Engineer: The target is an ECF family RNA polymerase sigma factor from Streptococcus suis: MNIEQRLKKLKHFEILVRSKQRERNVLGSTISQFSDEMTEKAKNRCRAIDDEISWLYDEREQLVHDIEHLDDPVESIVLRLYYVEDKPWNVIAYDMNCSIRTLQNIKRSAIRNLSKKINQVE

The starting binder is a nanobody, numbered sequentially along its chain: EVQLVESGGGLVQPGGSLRLSCAASGFTFSMAFMSWVRQAPGKGLEWIGRISGRGYAYYNPSLKSLVTISRDNSKNTLYLQMNSLRAEDTATYYCARLNFYNYGFDYWGQGTTVTVSS

Co-folded model of the target and the binder:
């Protein structure tokens, strides 16, 4: 998965986690009503959901760390606001007092630099 | 069945070092966030730190300089390195698995006791 796809997942992190938590809650609350065979299938799905949520948190921590360690602090701020805090461009433009075009240019540069940082051999 | 088994505790002199281990089974260890927690005699639980599946650790700020959490996913083993031990570090040390479904610890080991005494 390339860096931009990983960032898009990060932008939707809260929705993805809440959706999995809702499925987990419903399944867990009804599991005692199942047959023994259905109970085992339900337990396996619960474990899978728990693993998926944990993986999403691990991915988030990795990407946030890499974003925070970009050399250019303006690039770090733009990626944080757009992908980590999931803010729309008009809100970011107002907060940073600059045009959406400028923000999108900064984002493009930030993604290139983030990709370099993640792909460095050293 | 999820199992967590701590080991490596014992008696150590002040200023000494000790490495605790936690053997894990019954779940996908490499995907799980793990934590170390301790309980001194007659005291409440004190969180030491956590480590992500990929090995990124975060620590209780009051303990950060004294402890290192690491993991070996090929051995399904969590580690706690402790240095410059003091009498107040005497406690039972537990490993626990973090569950983001309810933001709690859903499985605990039995604990291993560390005594720091002359």
């Amino acid at each position: 998965m390339n860096i931009e796809q990983r960032l898009k997942k990060l932008k939707h992190f809260e929705i993805l986690v809440r959706s999995k938590q809702r499925e987990r809650n419903v399944l867990g609350s009804t599991i005692s009503q199942f047959s023994d065979e259905m109970t085992e299938k339900a337990k396996n799905r619960c474990r899978a959901i728990d693993d998926e949520i944990s993986w999403l948190y691990d991915e988030r921590e990795q990407l946030v760390h890499d974003i925070e360690h970009l050399d250019d602090p303006v690039e770090s701020i733009v990626l944080r606001l757009y992908y980590v805090e999931d803010k729309p461009w008009n809100v970011i433009a107002y907060d940073m007092n600059c045009s959406i075009r400028t923000l999108q240019n900064i984002k493009r540069s930030a993604i290139r630099n983030l990709s370099k940082k993640i792909n460095q051999v050293e | 069945e999820v199992q967590l088994v701590e080991s490596g505790g014992g008696l150590v002199q002040p200023g000494g070092s000790l490495r605790l281990s936690c053997a894990a089974s019954g779940f996908t260890f490499s995907m799980a966030f793990m934590s170390w927690v301790r309980q001194a005699p007659g005291k409440g639980l004190e969180w030491i730190g956590r480590i992500s599946g990929r090995g990124y650790a975060y620590y209780n700020p009051s303990l950060k300089s004294l402890v290192t959490i690491s993991r070996d996913n090929s051995k399904n083993t969590l580690y706690l390195q402790m240095n410059s031990l003091r009498a107040e570090d005497t406690a039972t040390y537990y490993c626990a698995r973090l569950n983001f479904y309810n933001y709690g610890f859903d499985y605990w080991g039995q604990g291993t006791t560390v005594t720091v005494s002359s």

Where do they meet?

Analyst: On a helical, largely acidic surface. The binder's CDR2 loop faces target Asp58, Glu59, Glu61 and Gln62. CDR1 rests against target Asp51, Trp55 and Tyr57, and CDR3 reaches target Gln21, Arg24 and Asn25. However plausible, these structures and binding effects are computed, not measured.

Engineer: The first mutant has asparagine in place of Arg50, which salt-bridges target Glu61, and arginine in place of Ser52, which hydrogen-bonds to target Asp58. Stronger or weaker?

Analyst: Far weaker, by prediction, with no reliable bound arrangement. Asparagine gives up the charge and arginine may crowd a small site; either could be responsible. The starting design remains our template, the best so far and the basis for the next mutant.

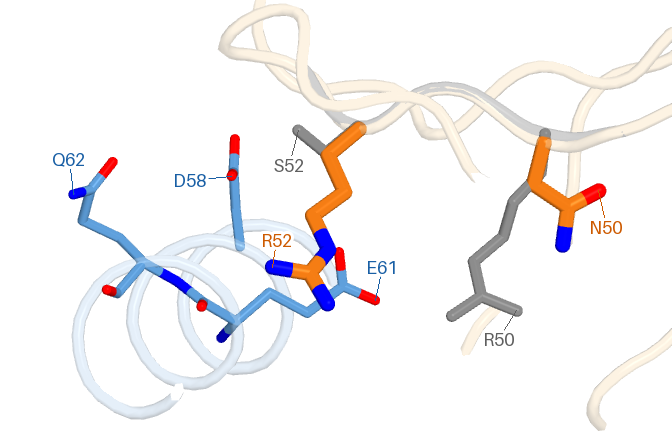
Asparagine in place of Arg50 and arginine in place of Ser52, overlaid on the template's pose, with old side chains gray, new ones orange and target Asp58, Glu61 and Gln62 blue. Only one of the repeated predictions is pictured each time, with dashes for its possible hydrogen bonds; the description keeps to bonds found in a majority of the models.

Engineer: Would tyrosine in place of Ser52, Asp58's partner, and phenylalanine in place of Tyr103, which hydrogen-bonds to target Gln21 and Tyr57, improve the template?

Analyst: No, a large predicted setback, without a dependable pose. A ring may not fit where serine sits, and phenylalanine lacks tyrosine's hydroxyl, but their effects aren't separated.

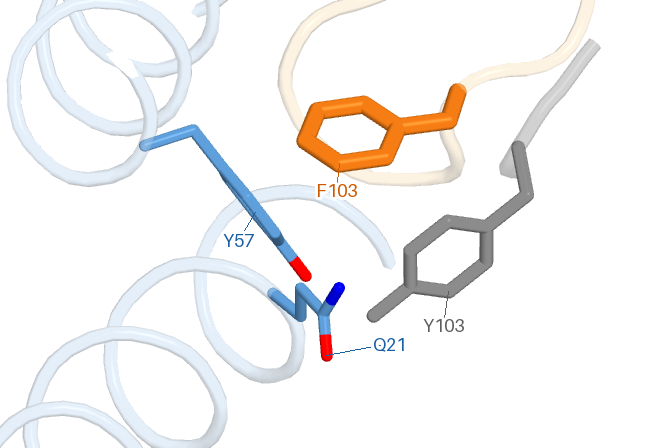
Phenylalanine in place of Tyr103, overlaid near target Gln21 and Tyr57.

Engineer: Binder Phe100 lies against target Tyr57, and its backbone hydrogen-bonds to target Gln21. Rate tyrosine in place of Phe100 for affinity.

Analyst: Strongly negative, as modelled, and no convincing complex forms. Only a hydroxyl is added, so the ring's tip may lack room or a polar partner.

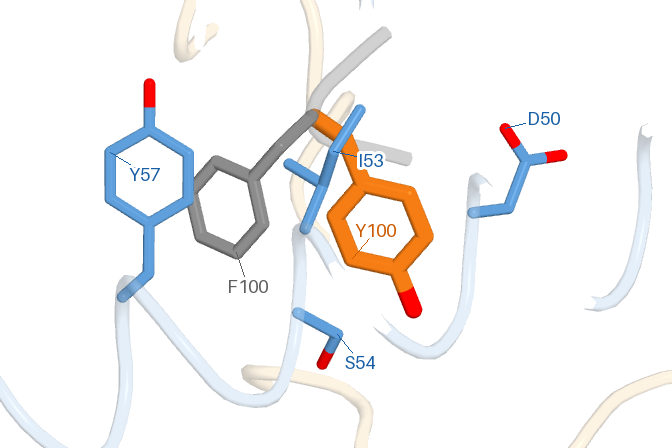
Tyrosine in place of Phe100, near target Asp50, Ile53, Ser54 and Tyr57.

Engineer: Take leucine in place of Phe33, which contacts target Tyr57, Asp58 and Glu61, with alanine in place of Tyr101, which touches target Arg24 and hydrogen-bonds to Asn25. A stronger binder or a weaker one?

Analyst: Much weaker is the prediction, with its position unresolved. Both substitutions remove broad aromatic surfaces that smaller side chains probably cannot replace.

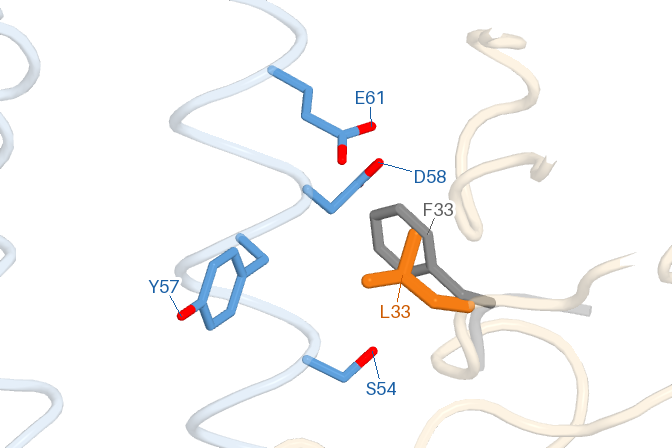
Leucine in place of Phe33, near target Ser54, Tyr57, Asp58 and Glu61.

Engineer: Binder Gly53 hydrogen-bonds through its backbone to target Asp58, while binder Tyr56 touches and hydrogen-bonds to target Gln62. Would arginine in place of Gly53 and asparagine in place of Tyr56 be an improvement?

Analyst: No, a severe computed setback, with no trustworthy placement. Arginine may obstruct the backbone's close approach, or asparagine may be too short to stand in for the ring.

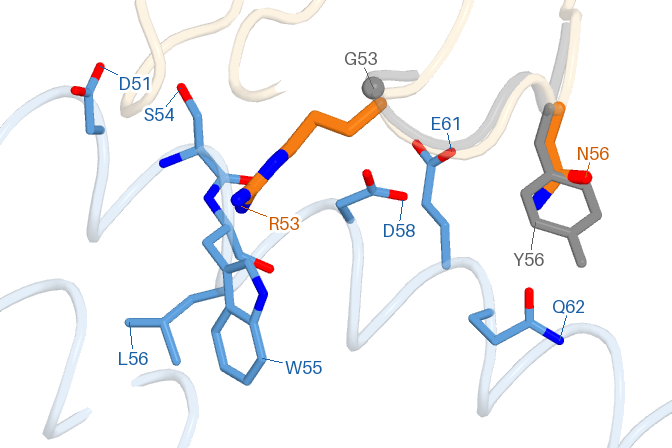
Arginine in place of Gly53 and asparagine in place of Tyr56, overlaid near target Trp55, Asp58, Glu61 and Gln62.

Engineer: Binder Tyr58 makes no consistent target contact. Is arginine in place of Tyr58 positive, negative or null?

Analyst: Positive for predicted affinity. The new Arg58 salt-bridges target Glu61, already the partner of binder Arg50. The gain probably comes from a long, positive side chain reaching the acid from a previously unused position. This mutant becomes the template.

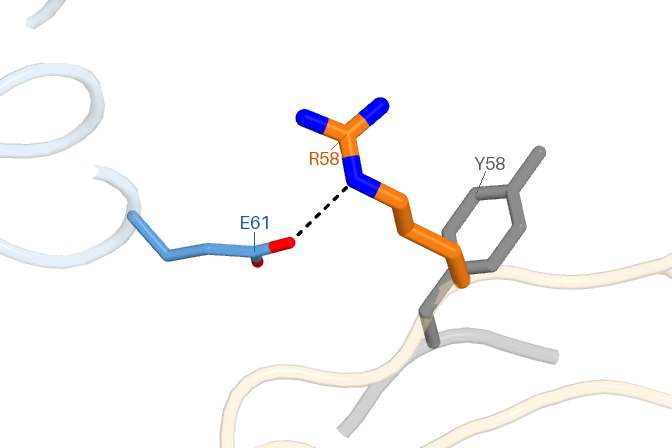
Arginine in place of Tyr58, near target Glu61.

Engineer: Next is lysine in place of Arg97, which has no regular target partner, with arginine in place of Tyr103, which hydrogen-bonds to target Gln21 and Tyr57. Stronger or weaker?

Analyst: Stronger in the predictions, so both carry forward. Arg103 only grazes target Tyr57, and Lys97 makes no lasting contact. Elsewhere, binder Arg54 gains packing against target Trp55, Phe100 against target Ser54, and Tyr101 against target Gln21, although Phe100 loses its backbone bond to Gln21. The loops may settle more snugly, but neither substitution can be credited alone.

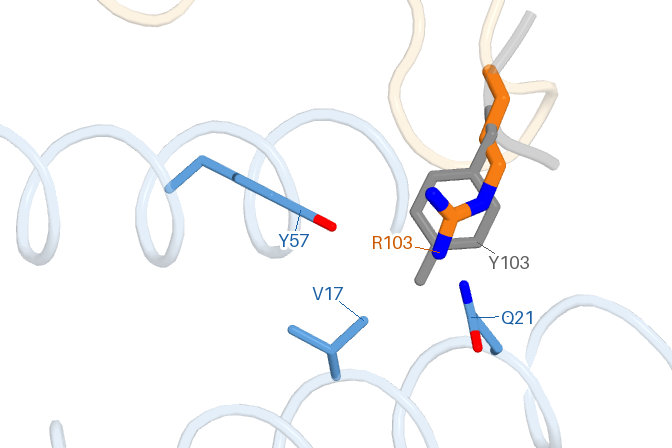
Arginine in place of Tyr103, near target Val17, Gln21 and Tyr57.

Engineer: Binder Ser52 still bonds to target Asp58, and Tyr56 now rests on target Glu61 and His65. Would aspartate in place of Ser52 and glycine in place of Tyr56 improve matters?

Analyst: No, expected binding falls sharply, and no clear pose emerges. Aspartate probably repels target Asp58, while glycine removes the ring and may loosen the loop.

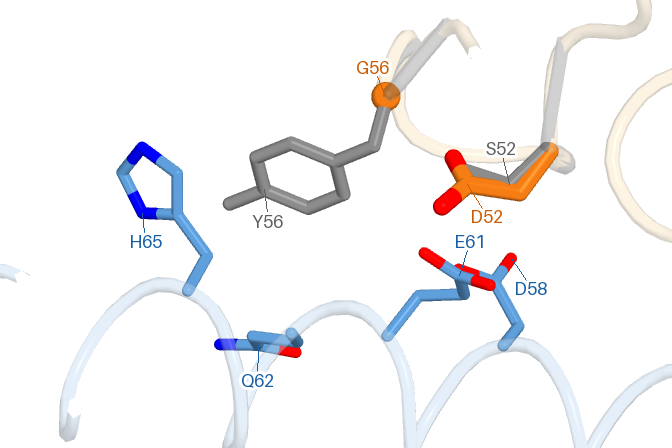
Aspartate in place of Ser52 and glycine in place of Tyr56, overlaid near target Asp58, Glu61, Gln62 and His65.

Engineer: Rate leucine in place of Thr28, which just brushes target Asp51, together with glutamine in place of Tyr56, the ring against target Glu61 and His65.

Analyst: Heavily negative, by prediction, leaving the complex uncertain. Lost aromatic packing is a plausible cause, though the leucine cannot be ruled out.

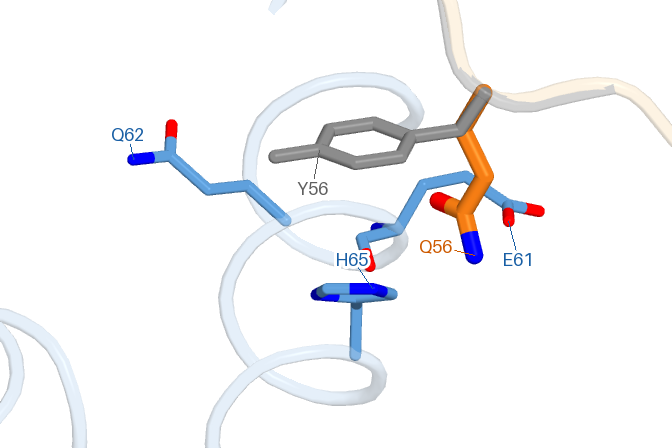
Glutamine in place of Tyr56, overlaid near target Glu61, Gln62 and His65.

Engineer: With serine in place of Arg50, which pairs with target Glu61, and tyrosine in place of Asn99, which hydrogen-bonds to target Asp50, is binding stronger or weaker?

Analyst: Far weaker as computed, with no credible docking. Serine cannot form the salt bridge, and tyrosine may be too large to reproduce asparagine's bond.

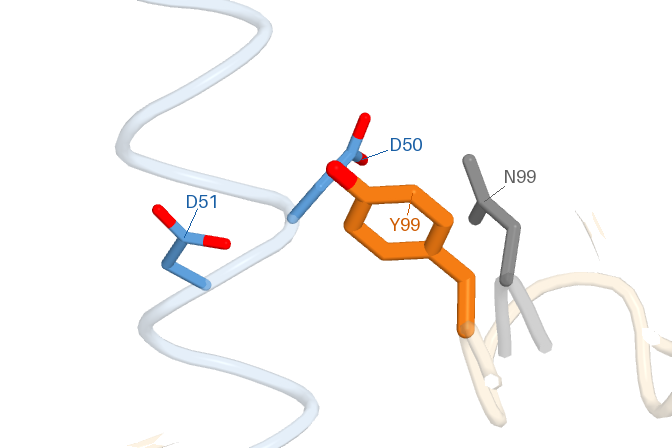
Tyrosine in place of Asn99, near target Asp50 and Asp51.

Engineer: Neither binder Ala57 nor Lys97 consistently touches the target. Would threonine in place of Ala57 and arginine in place of Lys97 give a better template?

Analyst: Yes, a predicted improvement, and both are kept. Neither new residue holds a target contact, and binder Arg54 loses its packing against target Trp55, so the contacts don't explain it. The return to Arg97 does suggest that lysine is dispensable there.

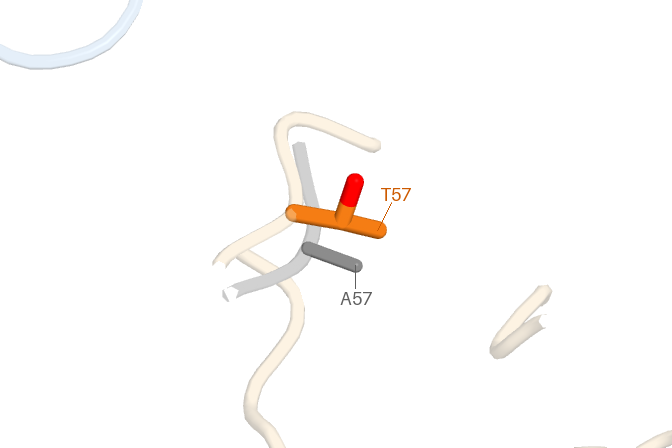
Threonine in place of Ala57, with no target residue close enough to draw.

Engineer: Binder Arg54 salt-bridges and lies against target Asp58 and Glu59, hydrogen-bonds to Gln62, and bonds to Asp58 through its backbone. It also sits near the like charge of target Arg6. How do you rate phenylalanine in place of Arg54?

Analyst: Strongly negative for modelled affinity, with no settled pose. Phenylalanine cannot pair with either acid, which apparently outweighs any relief from repulsion by Arg6.

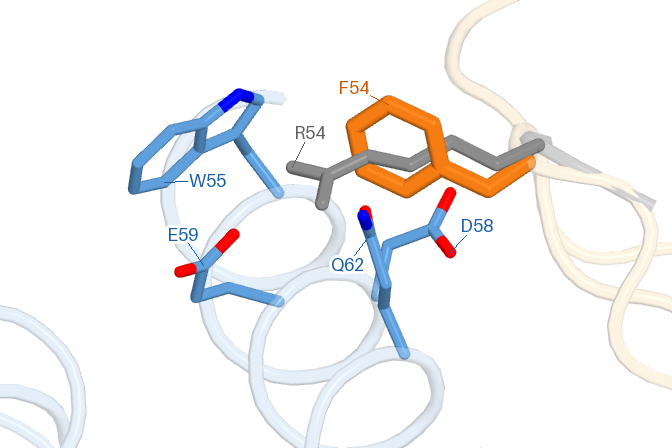
Phenylalanine in place of Arg54, overlaid near target Trp55, Asp58, Glu59 and Gln62.

Engineer: Consider lysine in place of Arg50, target Glu61's partner, plus proline in place of Phe100, which rests on target Ser54 and Tyr57. Stronger or weaker?

Analyst: Much weaker, the predictions say, and the new contacts can't be placed. Lysine keeps the charge but has less reach, while proline removes the aromatic ring and constrains the backbone. Either might disrupt the fit.

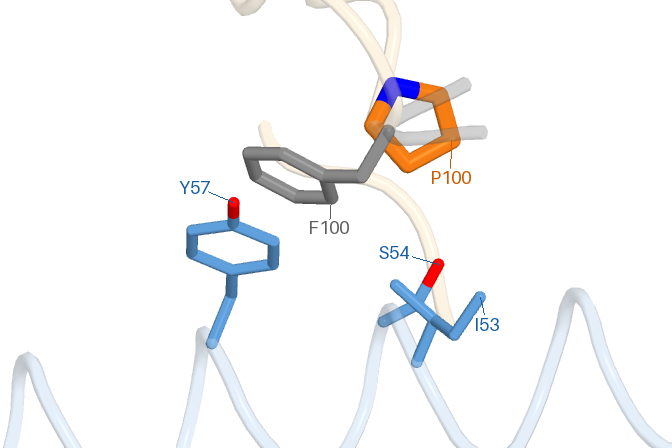
Proline in place of Phe100, near target Ile53, Ser54 and Tyr57.

Engineer: Binder Ser52 bonds to target Asp58, and Tyr101 lies across target Gln21, Arg24 and Asn25, hydrogen-bonding to Asn25. Would arginine in place of Ser52 and tryptophan in place of Tyr101 improve the template?

Analyst: No, a major predicted setback, with no reliable complex. Crowding at binder position 52 is again plausible, and tryptophan adds bulk while giving up the hydroxyl.

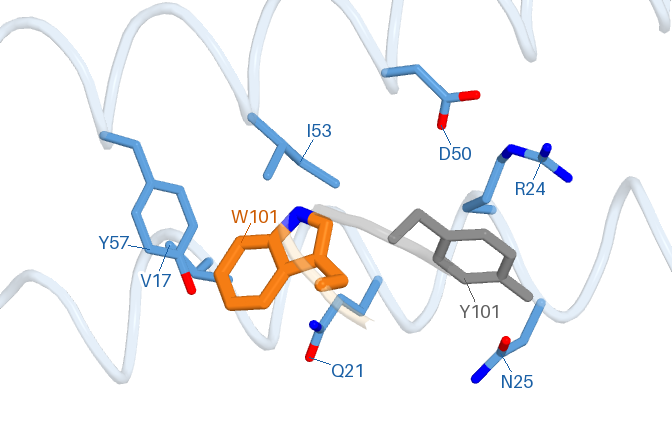
Tryptophan in place of Tyr101, overlaid near target Gln21, Arg24, Asn25 and Tyr57.

Engineer: Rate asparagine in place of Arg54, which bridges target Asp58 and Glu59, with tryptophan in place of Phe100, which contacts target Ser54 and Tyr57.

Analyst: Very negative as computed, without a well-defined pose. Lost charge and an oversized ring are both likely causes, consistent with the single substitutions at those positions.

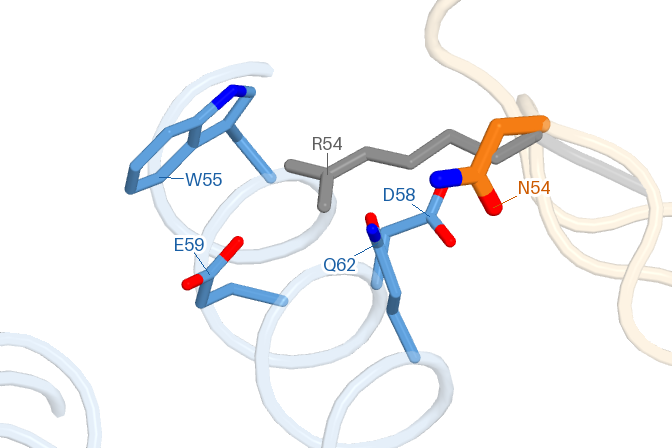
Asparagine in place of Arg54, overlaid near target Trp55, Asp58, Glu59 and Gln62.

Engineer: And alanine in place of Arg54 alone, opposite those same acids: stronger or weaker?

Analyst: Predicted to be far weaker, with no dependable placement. Alanine is unlikely to crowd anything, which points to the loss of arginine's charge and reach.

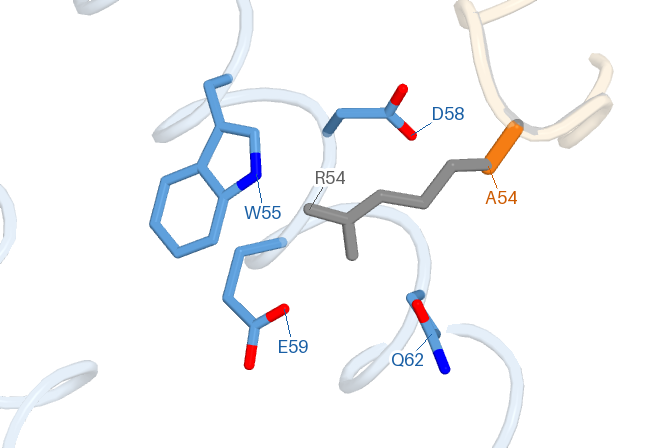
Alanine in place of Arg54, overlaid near target Trp55, Asp58, Glu59 and Gln62.

Engineer: Which design comes out best overall?

Analyst: The one with threonine in place of Ala57 and arginine in place of both Tyr58 and Tyr103. Its predicted binding is far better than the starting design's, and its interface is confidently modelled: EVQLVESGGGLVQPGGSLRLSCAASGFTFSMAFMSWVRQAPGKGLEWIGRISGRGYTRYNPSLKSLVTISRDNSKNTLYLQMNSLRAEDTATYYCARLNFYNRGFDYWGQGTTVTVSS

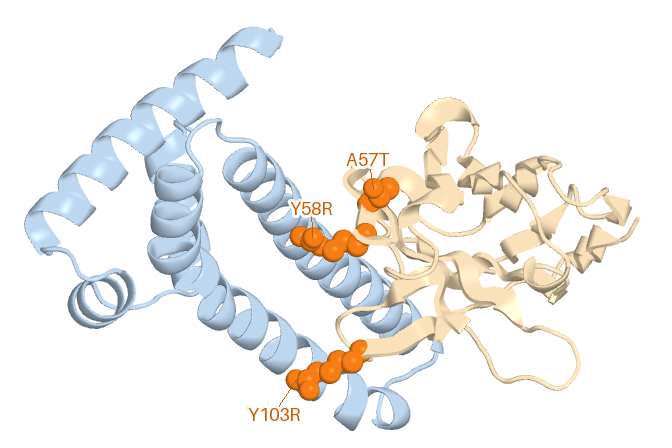
The final complex, with the target pale blue, the binder pale orange and side chains that differ from the start as orange spheres.

Engineer: So what does this target want from a binder?

Analyst: The predictions favor well-placed positive charge: binder Arg54 against target Asp58 and Glu59, and binder Arg50 and Arg58 against target Glu61. They also favor keeping small residues, binder Ser52 and Gly53, beside target Asp58, and the polar Asn99 opposite target Asp50.

Packing surrounds these bonds. Binder Met31 covers target Asp51 and Trp55, binder Phe33 and Phe100 meet target Tyr57, binder Tyr56 lies on target Glu61, Gln62 and His65, and binder Tyr101 spans target Gln21, Arg24 and Asn25. Binder Thr57 and Arg103 accompany gains despite little or no contact.

The clearest things to avoid are removing Arg54's charge and enlarging Phe100, even by a hydroxyl. Bulk at binder positions 52 and 53, an acid at 52, and replacing Arg50 or the rings at 33, 56 and 101 also look unfavorable, though that evidence comes only from paired substitutions.